The target is a DUF3717 domain-containing protein from Burkholderia, and the sequence here may cover just one domain. Its binding site is a mostly helical surface with an adjoining loop.

Target sequence: MNTATILSIEQLERAINIWRSRRPSVDGDPILCREARILADPYALMIFHGATEIDAAKLSDDQRTAYNGAFVQAQWAVTYRTESNVNVEIIDATSSDEAWSRGHSLFGSNVVEVERVK

The starting design, a 71-residue minibinder: VLFFFLFLFFSRRRGEISLFREMKRELERRREEGELTEEEAEEAFREEIKEAFVLQDRIERRRRRRRRRRR

In silico complex, binder last:
Amino acid sequence: MNTATILSIEQLERAINIWRSRRPSVDGDPILCREARILADPYALMIFHGATEIDAAKLSDDQRTAYNGAFVQAQWAVTYRTESNVNVEIIDATSSDEAWSRGHSLFGSNVVEVERVK
Amino acid sequence: VLFFFLFLFFSRRRGEISLFREMKRELERRREEGELTEEEAEEAFREEIKEAFVLQDRIERRRRRRRRRRR
Repeated sequence: MNTATILSIEQLERAINIWRSRRPSVDGDPILCREARILADPYALMIFHGATEIDAAKLSDDQRTAYNGAFVQAQWAVTYRTESNVNVEIIDATSSDEAWSRGHSLFGSNVVEVERVK
Repeated sequence: VLFFFLFLFFSRRRGEISLFREMKRELERRREEGELTEEEAEEAFREEIKEAFVLQDRIERRRRRRRRRRR
């Protein structure tokens, strides 16, 4: 592809939401995971200044690493029902939310569970 | 602050740029009134965005529990 990369605010938001899906904050520790916190800074500043795009070269090393890491895919076991059985299909997705969405696209309302296959 | 919580509870769809834009407008008003410097408003906004995502995590956690119980 091209050497220069322009990121949209929607791509930053998607990356944040992927990290939040992977490691959501919990009641006992109500803070975002490290990667989501790191990406929230440029995301917020873009909204604050009315910017819709940013050059990826202007991100810090930590910010670029967090962004790129959001889109690394893993395998997910999607459990779904048929009339007579419960079946499992392995799919690629970046998060459980994406795995649910892709599972629903494939199997409709028959999806019962998604679980990461390490 | 209360408006943020009400918007977050009723906004169940996604991260809400329109909600965040409203949050920014309030901080801009306080900056224009001399209550905050530009840098202070930026920092406050960064923190408010993070707090909004944490609240959304709580909402999503409750939704996931309901989904696991559905028939």

All structures and binding outcomes described here come from computation, not measurement.

The binder's third helix supplies most of the starting interface. Near its beginning, it meets a hydrophobic patch formed by target Tyr43, Ala44, Leu45, Ile47 and Phe48, with help from binder helix 2. Further along, it passes target Ile16, Arg20 and Leu32 and reaches the target loop around Ser25. Each candidate carries replacements in the binder and is compared with the baseline, the best design so far.

## Candidate 1: positions 46 and 67

R46A and R67Q leave predicted binding essentially unchanged. Binder Arg46, in helix 3, forms a salt bridge with target Asp41 and lies against target Ala44 and Leu45; alanine only grazes this surface. Position 67 has no lasting contact either way, while binder Lys24 gains a hydrogen bond to the backbone of target Phe48. The salt bridge appears dispensable, and the starting design remains the baseline.

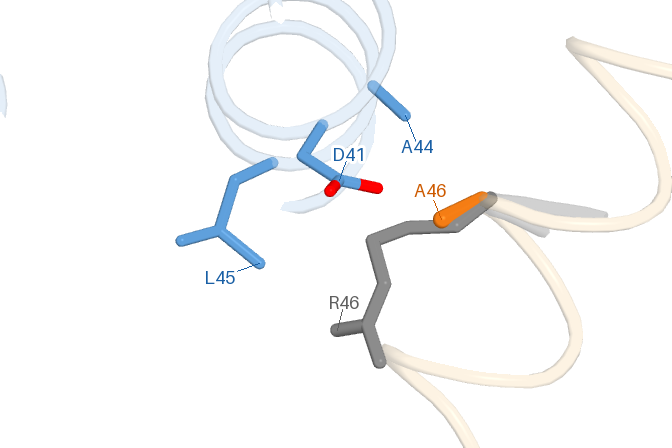
R46A beside target Asp41, Ala44 and Leu45, with the old side chain gray, the new one orange and target residues blue. The close-ups each come from a single predicted structure, whose polar contacts are dashed; the text goes by what most predictions agree on, which may be fewer bonds.

## Candidate 2: positions 42, 57 and 61

With E42N, D57E and R61I, the modelled interface deteriorates sharply. Binder Asn42 keeps target Phe48 but loses Leu45 and the hydrogen bond to His49. Binder Ile61 gives up arginine's salt bridge to target Asp27 and its hydrogen bond to the Ser25 backbone. Binder Glu57 still bonds to target Arg20 and Ser25, but leaves Pro24. Losses at both ends of helix 3 may add up, and none of the replacements is kept.

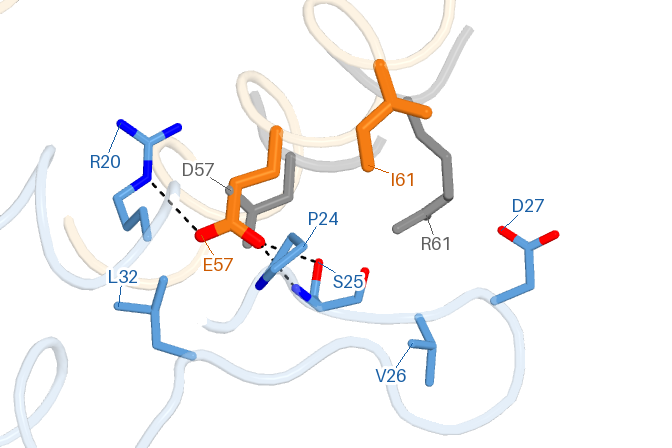
D57E and R61I with target Arg20 and the loop from Pro24 to Asp27.

## Candidate 3: positions 28 and 58

E28D with R58Q comes out about level in the prediction, so the baseline stands. Position 28, in helix 2, stays clear of the target. Binder Gln58 hydrogen-bonds to the backbone of target Val26, where arginine only brushed target Asp27. Other polar contacts appear, but binder Asp57 leaves target Pro24 and binder Arg61 loses its bond to target Ser25. The gains and losses may cancel.

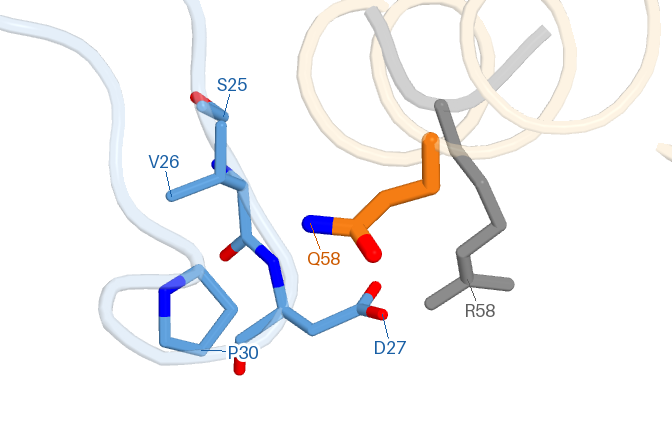
R58Q next to target Ser25, Val26, Asp27 and Pro30.

## Candidate 4: positions 45, 49 and 50

Together, F45Y, I49M and K50A are predicted to weaken binding and are dropped. Binder Tyr45 and Met49 touch the same parts of the hydrophobic patch as their predecessors. Binder Lys50, however, lies along target Leu32 and Ala40 and pairs with Asp41, whereas alanine meets only target Arg37. That loss is a plausible cause, though the larger side chains at 45 and 49 could also fit less well.

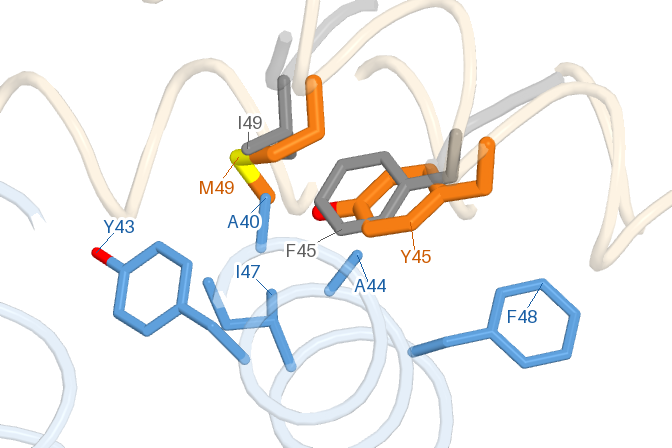
F45Y and I49M against target Tyr43, Ala44, Ile47 and Phe48.

## Candidate 5: positions 53, 56 and 57

The combination of F53R, Q56L and D57Q falls far behind in the prediction. The binder cannot be placed reliably, so only the old contacts offer clues. Binder Phe53 sits among target Ile16, Arg20, Leu32 and Tyr43, and binder Asp57 pairs with that same Arg20. Putting a positive charge into this largely nonpolar site while removing the nearby acid is probably unfavorable.

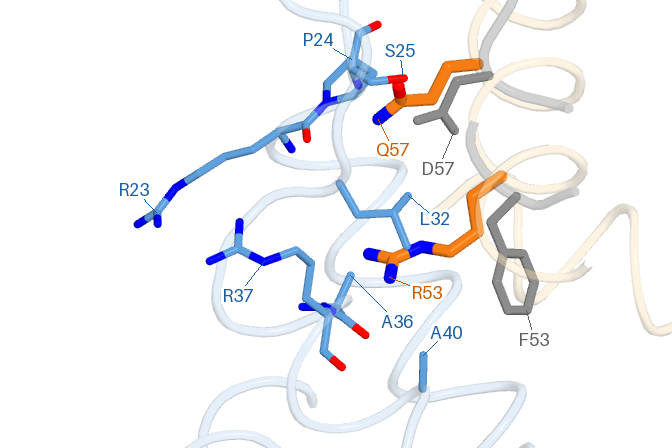
F53R and D57Q laid onto the baseline pose, near target Pro24, Ser25, Leu32 and Ala40.

## Candidate 6: positions 61 and 67

R61E and R67E make little difference to predicted binding and are not adopted. Binder Glu61 puts a like charge beside target Asp27, replacing a salt bridge, and position 67 remains unengaged. Meanwhile, binder Ile17 settles against target Ile9 and Tyr43, and binder Gln56 bonds to target Arg20. Either these compensate, or the charge pair at the interface edge contributes little.

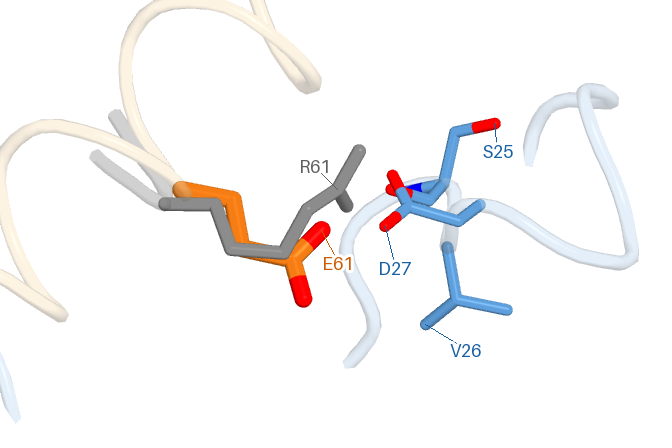
R61E alongside target Ser25, Val26 and Asp27.

## Candidate 7: positions 53, 64 and 67

F53I, R64Y and R67S are predicted to impair binding severely, and no dependable arrangement of the complex emerges. Isoleucine keeps binder position 53 hydrophobic, but may not fill the space the ring occupies between target Ile16, Leu32 and Tyr43. Replacing binder Arg64 also removes the salt-bridge partner of target Asp97, so the cause is not isolated.

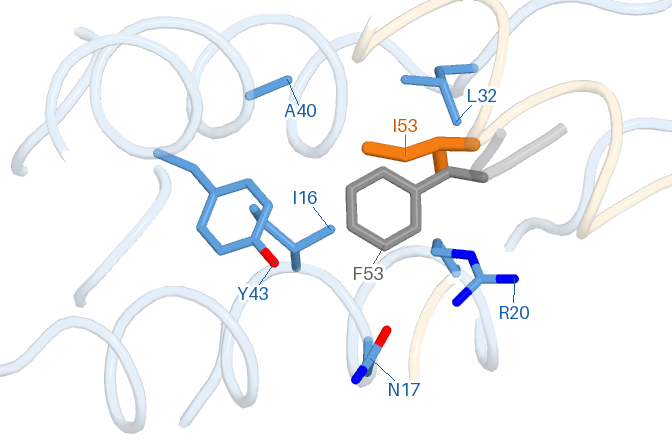
F53I among target Ile16, Arg20, Leu32 and Tyr43.

## Candidate 8: positions 42, 46 and 53

The modelled interaction gets much weaker with E42A, R46E and F53H, and the binder's placement is again uncertain. Binder Ala42 lacks the group that bonds to target His49, and binder Glu46 would bring an acid near target Asp41. Histidine keeps a ring at 53, though a smaller, more polar one. All three could contribute.

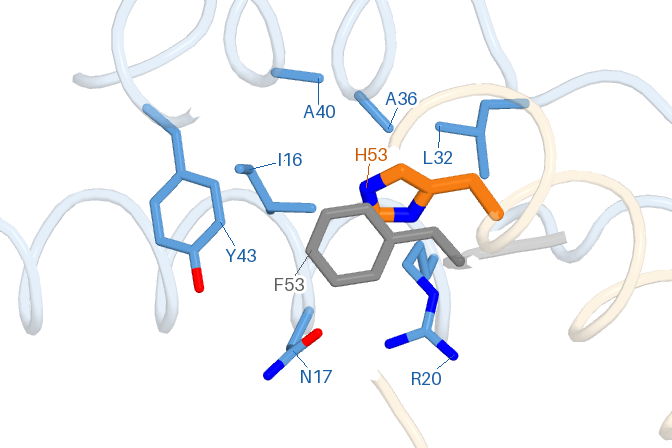
F53H superimposed on the baseline pose, with target Ile16, Arg20, Leu32 and Tyr43.

## Candidate 9: positions 56 and 57

Q56D and D57Q put this candidate far behind the baseline in the prediction. The acid effectively moves one step along helix 3, and binder Asp56 takes over the salt bridge to target Arg20. Binder Gln57 bonds to that arginine's backbone but loses the hydrogen bonds to target Ser25, while binder Val54 and Arg61 each shed a loop contact. Pairing with the arginine seems insufficient unless the acid also holds the loop.

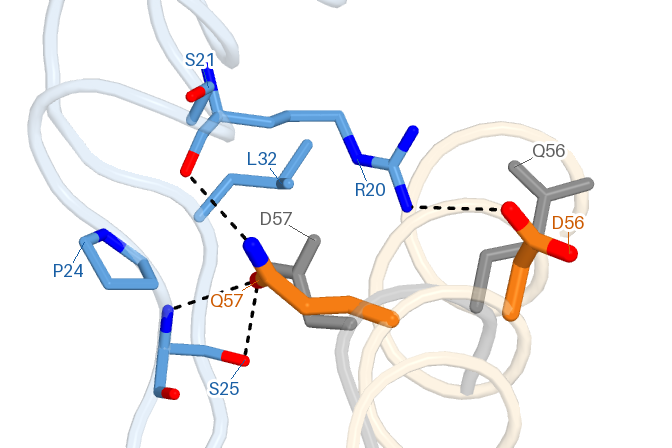
Q56D and D57Q near target Arg20, Pro24 and Ser25.

## Candidate 10: positions 15, 53 and 61

G15Y, F53T and R61N are predicted to weaken binding greatly, leaving no trustworthy model of the contacts. Binder Gly15 lies in a loop with no stable target contact, and position 61 has already tolerated a charge reversal. Suspicion therefore falls on the small, polar threonine at 53, although losing glycine could also strain the binder's loop.

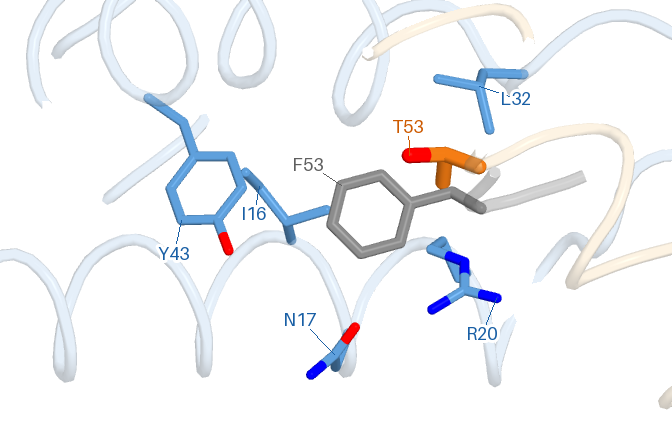
F53T with target Ile16, Asn17, Arg20, Leu32 and Tyr43.

## Candidate 11: positions 16 and 49

With E16Y and I49V, the modelled interface improves, and this candidate becomes the baseline. In helix 2, binder Tyr16 rests against target Glu13, where glutamate had no steady partner. Its neighbor Ile17 engages target Ile9 and Tyr43, and binder Gln56 meets target Arg20. Binder Val49 retains isoleucine's contacts with target Tyr43 and Ala44. Removing an acid near target Glu13 may let helix 2 settle closer, but the two replacements are not tested separately.

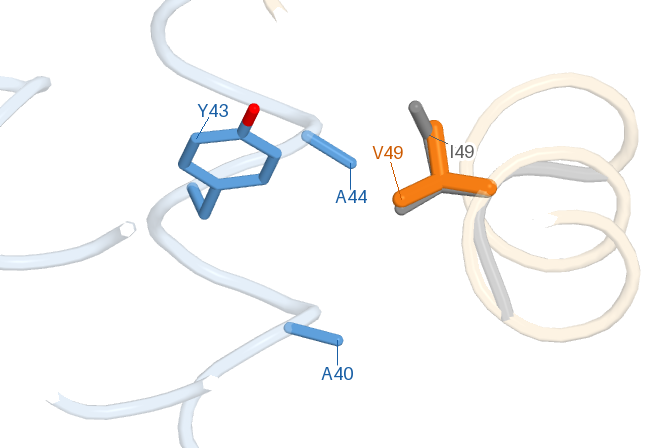
I49V facing target Ala40, Tyr43 and Ala44.

## Candidate 12: positions 20 and 42

F20G and E42D make the modelled interaction weaker and are discarded. Binder Phe20 covers target Tyr43 and Ile47; glycine hardly reaches the patch and also tends to destabilize helices. Binder Ile17 loses its contacts too, suggesting that helix 2 loosens. The shorter binder Asp42 keeps target Leu45 but loses Phe48 and the His49 hydrogen bond, which may add to the cost.

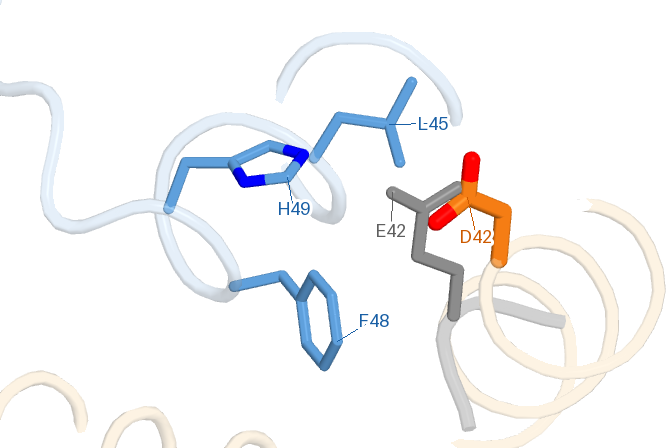
E42D beside target Leu45, Phe48 and His49.

## Candidate 13: positions 49 and 60

Predicted binding holds about steady with V49I and E60N, and the baseline stays. Either side chain at binder position 49 contacts target Tyr43 and Ala44. Binder Asn60 gives up glutamate's salt bridge to target Arg20 without evident cost. The tolerated return to isoleucine hints that the earlier gain owes more to position 16.

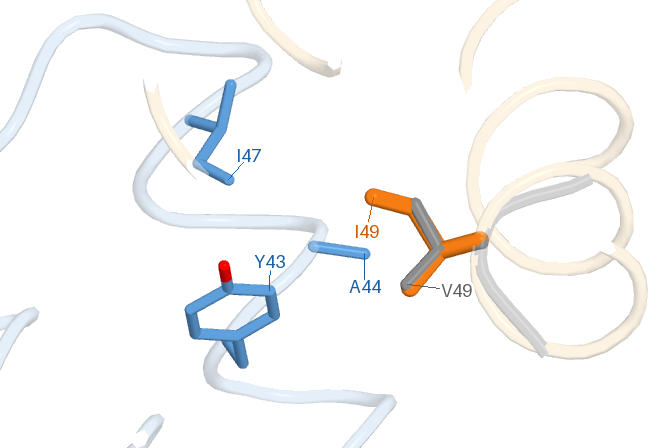
V49I against target Tyr43, Ala44 and Ile47.

## Candidate 14: positions 42 and 57

E42Y and D57V cause a large deterioration in the modelled interface. Binder Tyr42 still lies against target Leu45 and Phe48 but makes no bond to His49. Binder Val57 can reproduce neither aspartate's salt bridge to target Arg20 nor its hydrogen bonds to target Ser25. Binder Arg46 and Val54 lose some packing as well. This again suggests a need for Asp57, although position 42 may share the blame.

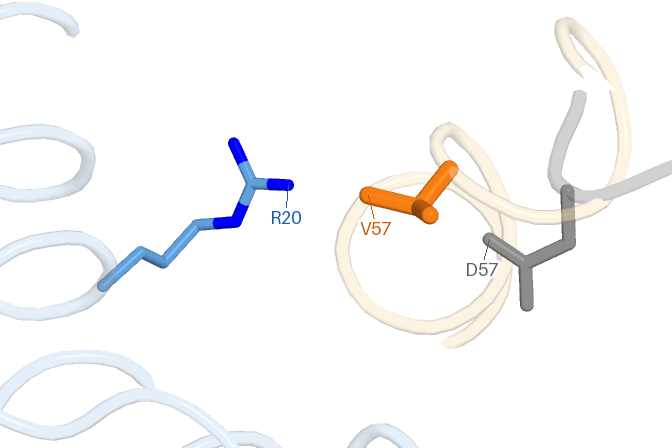
D57V near target Arg20, with the old binder laid onto the new pose.

## Candidate 15: positions 22, 45 and 61

E22A, F45H and R61E finish roughly even with the baseline in the prediction and are not retained. Binder position 22 is outside the interface. Binder His45 keeps target Ala44 and Phe48 while losing Ile47, so a smaller ring seems acceptable here. Binder Glu61 lets go of target Ser25 and Asp27, further evidence that arginine is optional at this position.

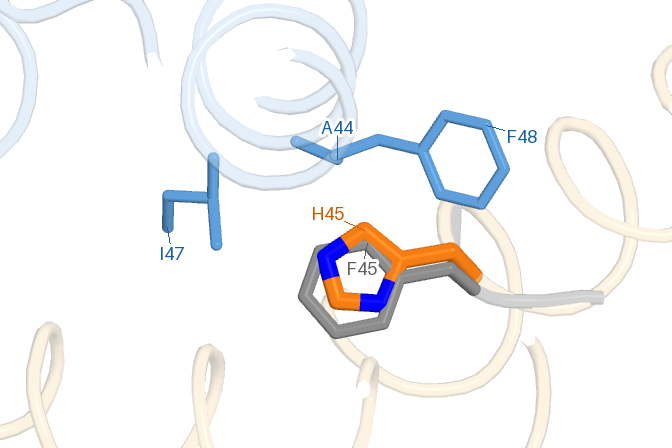
F45H with target Ala44, Ile47 and Phe48.

## Candidate 16: positions 7, 16 and 56

After F7L, Y16P and Q56A, the modelled interaction is about as strong as before, so the baseline is unchanged. Position 7, in helix 1, does not engage the target. Binder Pro16 touches target Glu13 as tyrosine does, suggesting that this contact needs no aromatic ring. Binder Ala56 largely withdraws from target Arg20, with no apparent penalty.

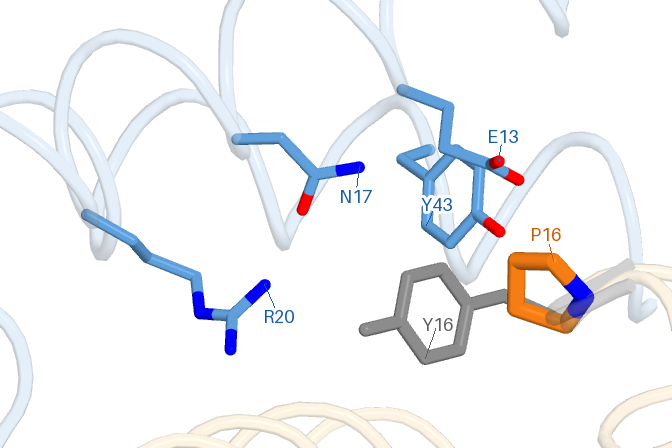
Y16P near target Glu13, Asn17, Arg20 and Tyr43.

## Candidate 17: positions 33, 38 and 56

E33R, E38Y and Q56A are predicted to strengthen binding, and all are carried forward. Early in helix 3, binder Glu38 only skims target Phe48 and His49; tyrosine lies against both and hydrogen-bonds to the histidine. The backbone of binder Tyr16 also gains a bond to target Glu13. Binder Arg33 makes no lasting contact and Ala56 has little contact with target Arg20. Tyr38 is thus the likeliest contributor, offering both a ring and a hydroxyl to this aromatic edge, though no candidate isolates it.

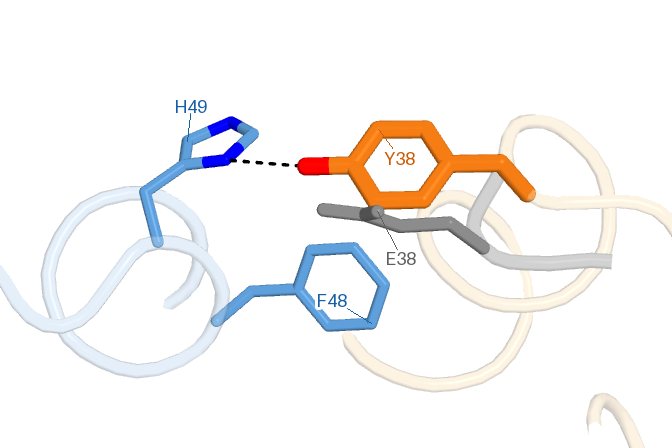
E38Y beside target Phe48 and His49.

## What this target wants

Candidate 17 is the best design overall. It carries E16Y, E33R, E38Y, I49V and Q56A, and comes out ahead of the start in the prediction, with a confidently modelled interface.

Final sequence: VLFFFLFLFFSRRRGYISLFREMKRELERRRERGELTYEEAEEAFREEVKEAFVLADRIERRRRRRRRRRR

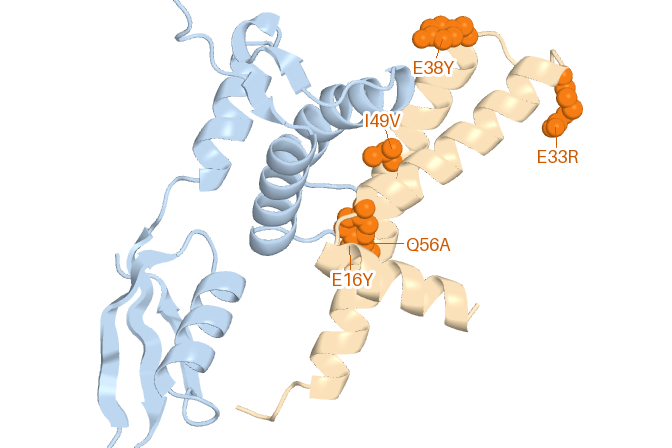
The final complex, with the target pale blue, the binder pale orange and side chains that differ from the start as orange spheres.

The predictions favor a binder built around Phe53 and Asp57: a large nonpolar ring among target Ile16, Arg20, Leu32 and Tyr43, and a short acid linking target Arg20 to Ser25. Every candidate that changes either falls far behind, though always with other replacements present.

Around that core, they favor hydrophobic cover of the target patch from Tyr43 to Phe48, supplied by binder Ile17, Phe20, a ring at 45, and valine or isoleucine at 49. Binder Lys50 suits target Asp41, binder Tyr38 and Glu42 suit target Phe48 and His49, and an uncharged residue at 16 appears to suit target Glu13. Binder positions 46, 60, 61 and 67 look permissive, and 56 accepts alanine. The predictions argue against replacing Phe53, lengthening or moving the acid at 57 and, more tentatively, trimming the side chains at 20, 42 and 50.